# A nanobody against a PqqD family protein

The surface this nanobody covers, on a PqqD family protein from a Flavobacteriaceae bacterium, consists of two helical stretches and the loop between them. Acidic side chains lie among aromatic and aliphatic ones. Every structure and binding effect described here is a computed prediction, not a measurement.

Target sequence: MNKITKIKITKEEYKNISKYTAIPIGIVFLEEKKGCYLQGNKEDFEKLLDKLSNYFVEHGTDKKEEINAIGYNIERLIDKLSIIYDEN

Starting nanobody: EVQLVESGGGLVQPGGSLRLSCAASGRTSSIFYMGWYRQAPGKGRELVAGIITKYDLTGYADSVKGRFTISRDNAKNTLYLQMNSLRPEDTAVYYCAFYERLGPGNGLGSIVYWGQGTLVTVSS

Predicted structure:
Amino acid sequence: MNKITKIKITKEEYKNISKYTAIPIGIVFLEEKKGCYLQGNKEDFEKLLDKLSNYFVEHGTDKKEEINAIGYNIERLIDKLSIIYDEN
Amino acid sequence: EVQLVESGGGLVQPGGSLRLSCAASGRTSSIFYMGWYRQAPGKGRELVAGIITKYDLTGYADSVKGRFTISRDNAKNTLYLQMNSLRPEDTAVYYCAFYERLGPGNGLGSIVYWGQGTLVTVSS
């Protein structure tokens, strides 16, 4: 059963995700009066998380192997999107 | 403080396999990212693979995708690198790195801990 999850994000967060990776087709961006959301099933959000984690590994550290601004942005995005795993 | 010890390096023929281990001791509760890096003679240190501890999300350098697998054992505080289909260009000293978050949230920076390295030589 494909549970549909709606996750609140900012417009800037959506822009950053789109800059880092292609968003899976099953995830829809919604702009509503109360805010912006990503909506999709768990499987598609898992694909997005995998894409973001690979981008983190390849681009989230600088030449001194320290976490850079992209890395911190992705870490925050992963924290927000990982609520798909909180099924209690 | 976190202390890291790598093991599992050695001499292997092209096409062979090795499994590297990185055993951690000390306080690891604030570790949010772990990685393997390598440094070939006369070259800079480069990323090989990484794992984000939240849900063990992984990523790889293009040069090792499909051949190397990063994993960890939560109970033993040990990071692994399974290296298959080894090539001469994989010859390097391999280092593990653990990244500690310095406060609540990610805005306060991080500190990285390094192991001593383990040598992998791929040669016929």
């Amino acid at each position: 059963m494909n549970k549909i999850t709606k996750i609140k994000i900012t417009k800037e967060e959506y822009k950053n995700i789109s800059k880092y990776t292609a968003i899976p087709i099953g995830i829809v961006f919604l702009e509503e009066k109360k805010g912006c959301y990503l909506q999709g099933n768990k499987e598609d959000f898992e694909k997005l998380l995998d894409k973001l984690s690979n981008y983190f590994v390849e681009h989230g550290t600088d030449k001194k192997e320290e976490i850079n601004a992209i890395g911190y942005n992705i870490e925050r995005l992963i924290d927000k999107l990982s609520i798909i795993y909180d099924e209690n | 403080e976190v202390q890291l010890v790598e093991s599992g390096g050695g001499l292997v023929q092209p096409g062979g396999s090795l499994r590297l281990s990185c055993a951690a001791s000390g306080r690891t509760s604030s570790i949010f990212y772990m990685g393997w890096y390598r440094q070939a003679p006369g070259k800079g240190r480069e990323l090989v693979a990484g794992i984000i501890t939240k849900y063990d999300l992984t990523g790889y350098a293009d040069s090792v995708k499909g051949r190397f697998t990063i994993s960890r054992d939560n109970a033993k505080n040990t990071l692994y690198l399974q290296m298959n289909s080894l090539r001469p260009e994989d010859t390097a000293v391999y280092y593990c790195a653990f990244y500690e978050r310095l406060g609540p949230g990610n805005g306060l920076g991080s500190i990285v801990y390094w192991g001593q390295g383990t040598l992998v030589t791929v040669s016929s």

Numbering runs sequentially along each chain and follows no antibody scheme. In the starting model, CDR2 spans both helical stretches, from target L49 to V57 and from I78 to D86. CDR3 meets target E65, I67, Y72, E75 and R76, while CDR1 and several framework residues fill out the interface. Each variant is made from the running best and compared with it.

## The end of CDR2 and the CDR3 loop

G59A, in CDR2, is strongly disfavored by the calculation. The glycine only grazes target N54 and V57, yet with alanine the nanobody can no longer be placed reliably. The flanking binder residues, T58 and Y60, make backbone hydrogen bonds to target S53 and N54, so the strand may run too close to the helix to admit even a methyl group.

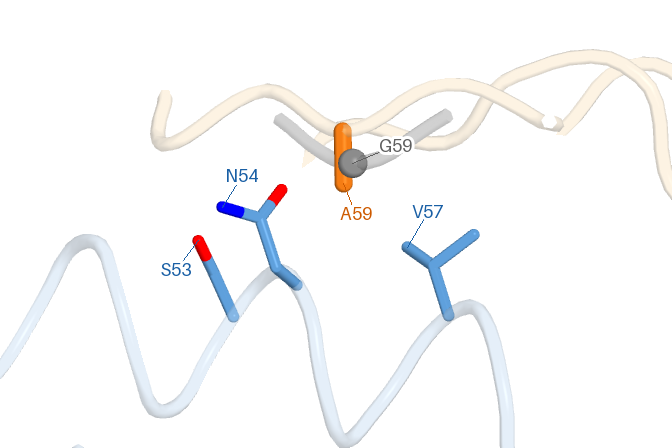
G59A beside target S53, N54 and V57, with the old side chain in gray, the new one in orange and target residues in blue. In every panel, a dashed line is a polar contact in that particular model; the text follows the consensus of the predictions, so the two can differ.

G109S, in CDR3, is predicted to be neutral. Serine, like glycine, merely brushes target Y72, and binder N106 stops resting against that ring. The hydroxyl finds no partner on the target, and the starting design remains the running best.

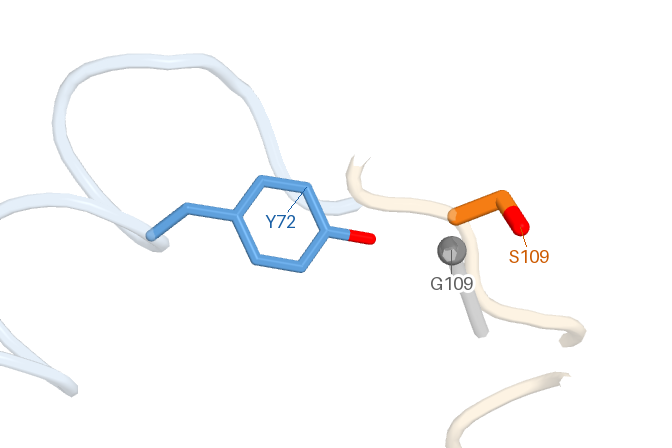
G109S and target Y72.

With N106S, also in CDR3, predicted affinity is essentially unchanged. Asparagine lies against target Y72 and R76, hydrogen bonding to R76 and to the Y72 backbone, whereas serine simply contacts E75. Those bonds apparently bring little net benefit, perhaps because water can satisfy the same groups. Asparagine stays.

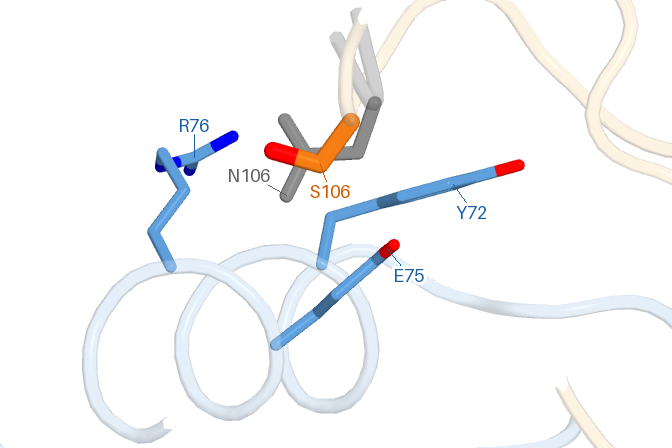
N106S with target Y72, E75 and R76.

Y99I, near the start of CDR3, gives a much poorer predicted binder. Tyrosine lies against E65 and I67 in the target's loop and hydrogen bonds to the E65 backbone; with isoleucine, no dependable binding mode emerges. The shorter, branched side chain lacks both ring and hydroxyl, and this variant cannot tell us which loss matters more.

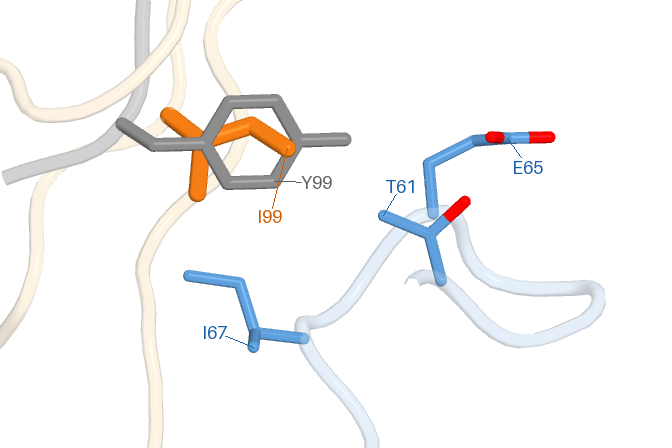
Y99I beside target T61, E65 and I67.

Back in CDR2, predicted binding is far weaker with G59Q. Glycine's glancing contact with target N54 and V57 again gives way to an uncertain placement of the whole nanobody. Glutamine is flexible and can hydrogen bond, but neither property would help if the strand has no room for a side chain.

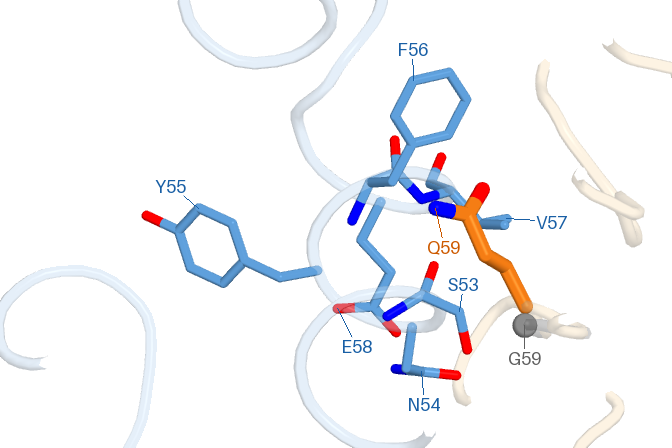
G59Q laid onto the earlier design's pose, with target S53, N54, Y55, F56, V57 and E58.

R101F, in CDR3, is predicted to be beneficial and becomes part of the running best. Arginine forms a salt bridge with target E75, and phenylalanine rests against that same glutamate. A salt bridge has to repay the cost of stripping water from its charges, so a ring covering the glutamate's methylene groups may be the better bargain here.

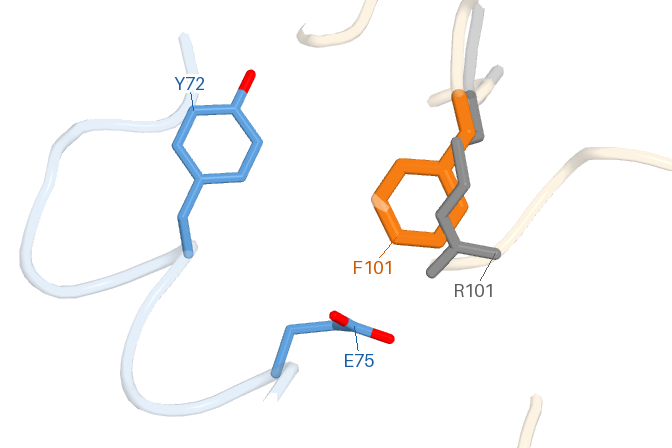
R101F with target Y72 and E75.

Further along CDR3, L108P lowers predicted affinity sharply. Leucine has no persistent contact with the target; proline skims Y72, while binder N106 loses its packing and hydrogen bond with that residue. Since N106S gives up those contacts without penalty, they are an unlikely explanation. More plausibly, proline's restricted backbone distorts the loop, or leucine helps support it.

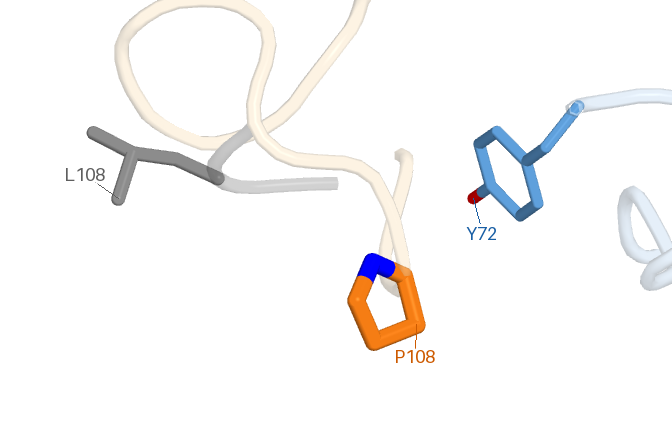
L108P near target Y72, with the old binder laid onto the new pose.

## CDR2 across the helices and CDR3 at target Y72

The calculation favors Y55H, in CDR2, and it is carried forward alongside R101F. Tyrosine contacts target S82 and Y85 and hydrogen bonds to D86, while histidine keeps only the contact with Y85. The contacts alone do not explain the gain, although a smaller, more polar ring may sit more comfortably at this end of the helix.

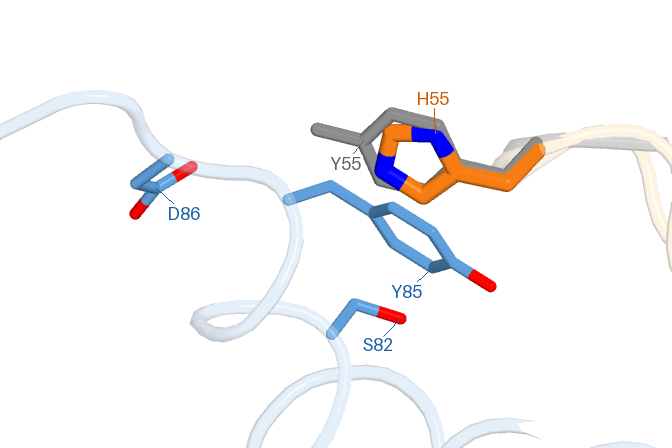
Y55H with target S82, Y85 and D86.

S110G, in CDR3, is predicted to be strongly deleterious. In the running best, serine hydrogen bonds to target Y72 through both backbone and side chain, but glycine hardly reaches it. Binder N106 also loses its bond to the Y72 backbone, and binder L47 and K54 lose packing against target E58 and D79. New contacts from binder F32 to target F56 and from F101 to Y72 do not compensate. Serine probably both anchors the loop and limits its flexibility.

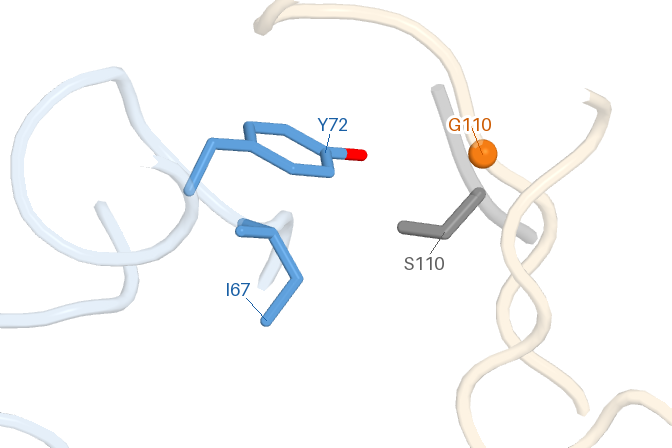
S110G beside target I67 and Y72.

I52F, in CDR2, yields a better predicted binder and the new running best. Isoleucine contacts target S53 and F56; phenylalanine keeps both and reaches E75 and I78 on the other helical stretch. Binder L57 now also meets target S53, and binder G59 and D62 gain backbone hydrogen bonds to S53 and E58, respectively. Some packing is lost, from binder Y33, L47 and K54 to target V57, E58 and D79. The larger ring seems to fill space between the helices and seat the CDR2 strand more snugly.

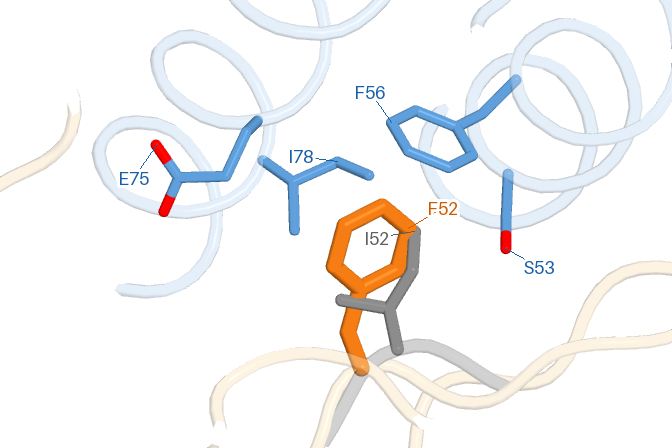
I52F among target S53, F56, E75 and I78.

In CDR3, G109F leaves predicted binding about where it was and is not kept. Despite its size, phenylalanine makes no more than glycine's passing contact with target Y72. Binder N106 loses its interactions with Y72 and its hydrogen bond to target R76, another sign that these are dispensable.

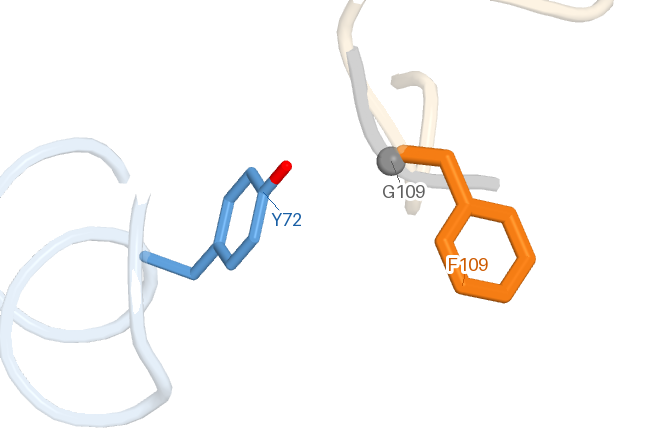
G109F and target Y72.

## The helix faces around target S53 and D79

Predicted affinity is much lower with G59T, in CDR2. Glycine now makes a backbone hydrogen bond to target S53, which threonine exchanges for a bond to N54 and contact with V57. Binder T58 also loses its backbone bond to S53, and binder F52 and R45 lose contact with target E75 and E65. Binder H55 gains contacts with target S82 and D86, as does Y99 with E65, but these apparently cannot make up for disturbing the strand.

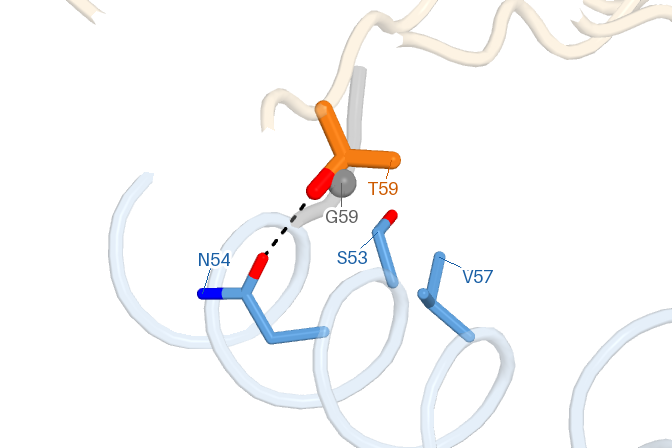
G59T with target S53, N54 and V57.

The calculation is indifferent to N106R, in CDR3. Asparagine at this stage hydrogen bonds to target E75 as well as R76 and the Y72 backbone. Arginine leaves Y72, lies along E75 and R76, and forms salt bridges with E75 and D79, while binder F101 picks up contact with Y72. The new charge pairs seem only to balance what is given up, and the running best is unchanged.

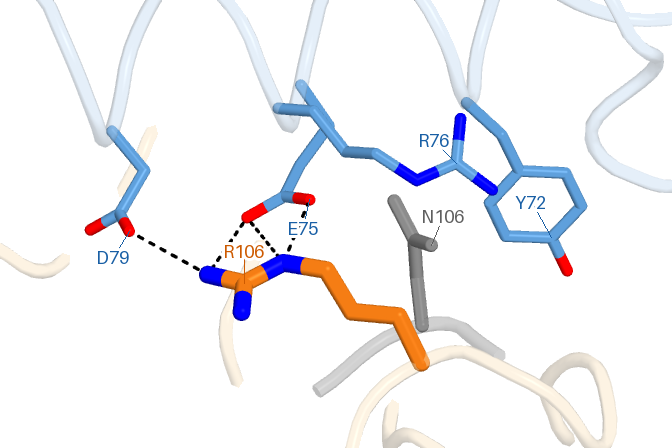
N106R with target Y72, E75, R76 and D79.

G59K, in CDR2, makes a far poorer predicted binder. In place of glycine's backbone bond to target S53, lysine forms a salt bridge with D50, hydrogen bonds to N54 and the D50 backbone, and lies against S53, N54 and V57. However, the nanobody shifts on the target. Binder Y37 and R45 leave target E65 and F52 leaves E75, while binder F32 meets target F56 and both K54 and H55 meet S82. The lysine's attractive local contacts appear to come at the expense of the overall fit.

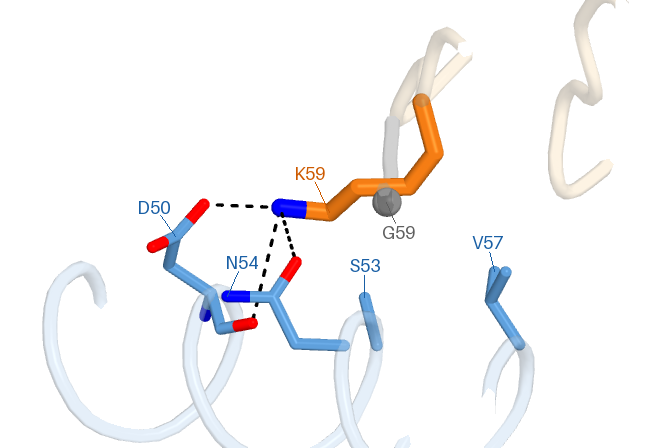
G59K with target D50, S53, N54 and V57.

N106H, in CDR3, is neither favored nor disfavored by the calculation, so asparagine remains. Histidine keeps the hydrogen bond to target E75 and lies against E75 and R76. It gives up the bond to R76 and the interactions with Y72, which binder F101 now touches. Serine, arginine and histidine have all served about as well as asparagine, suggesting a permissive position.

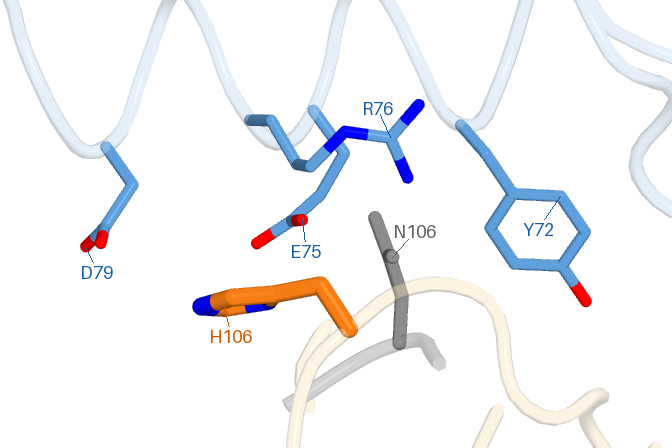
N106H with target Y72, E75, R76 and D79.

With K54H, in CDR2, predicted binding holds steady. Lysine's salt bridge to target D79 becomes a hydrogen bond and close packing with the same aspartate. A full positive charge therefore seems unnecessary, though lysine stays in the running best.

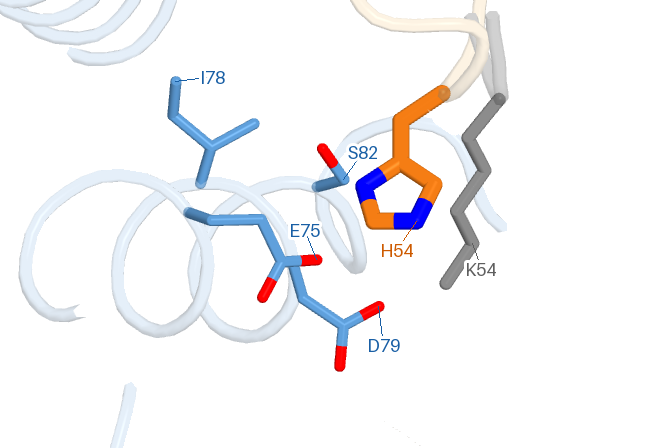
K54H beside target E75, I78, D79 and S82.

G50D, at the start of CDR2, is heavily disfavored by the calculation. Glycine makes only slight contact with target V57, and the aspartate variant has no trustworthy docked arrangement. A carboxylate here would probably be crowded and poorly solvated beside the valine, although this variant cannot separate size from charge.

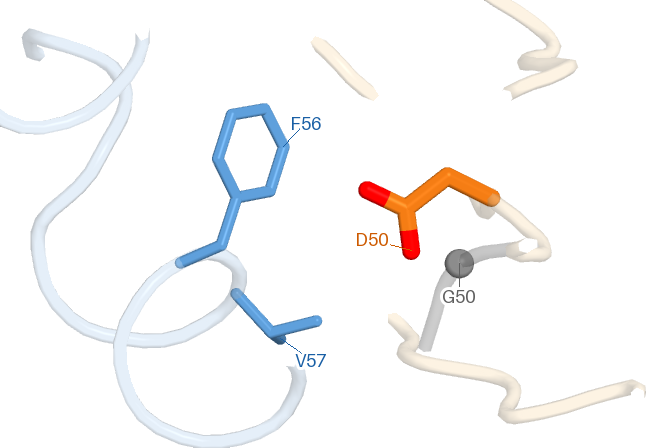
G50D with target F56 and V57.

K54R, in CDR2, is predicted to be neutral and is not adopted. Arginine preserves lysine's salt bridge to target D79, adding another to D86 and a hydrogen bond to the D79 backbone. As at binder position 106, extra charge pairing brings no clear gain, perhaps because desolvating and ordering a long side chain offsets it.

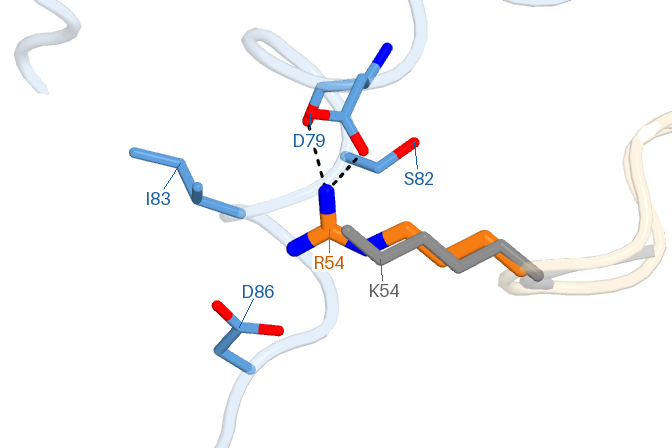
K54R with target D79, S82, I83 and D86.

## The interface as a whole

The best design overall carries I52F, Y55H and R101F. Its predicted binding is much stronger than that of the starting nanobody, and its interface is modelled with confidence.

Final sequence: EVQLVESGGGLVQPGGSLRLSCAASGRTSSIFYMGWYRQAPGKGRELVAGIFTKHDLTGYADSVKGRFTISRDNAKNTLYLQMNSLRPEDTAVYYCAFYEFLGPGNGLGSIVYWGQGTLVTVSS

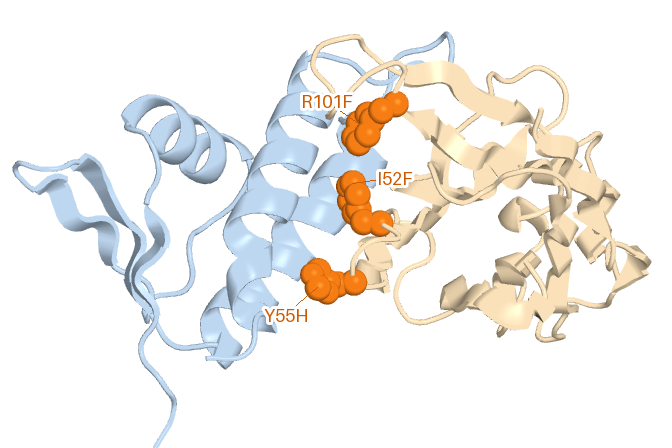
The final complex, with the target in pale blue, the binder in pale orange, and the I52F, Y55H and R101F side chains as orange spheres.

The predictions favor a binder that lays its CDR2 backbone closely against the helix bearing target S53 and N54, with hydrogen bonds from binder residues 58 to 60. They call for glycine at 59, where alanine, glutamine, threonine and lysine are all strongly disfavored. They prefer phenylalanine to isoleucine at binder position 52, bridging the helices; phenylalanine to arginine at 101, against target E75; and histidine to tyrosine at 55, beside target Y85. In CDR3 they favor keeping Y99 against the target's loop and S110 hydrogen bonded to target Y72.

Binder positions 54 and 106 accept each of the polar or basic replacements tried, and 109 accepts serine or phenylalanine, all without predicted gain. The changes to avoid are a side chain at 59, aspartate at 50, isoleucine at 99, proline at 108 and glycine at 110. Acidic as this surface is, the predictions favor well-fitted rings and an undisturbed backbone over additional salt bridges.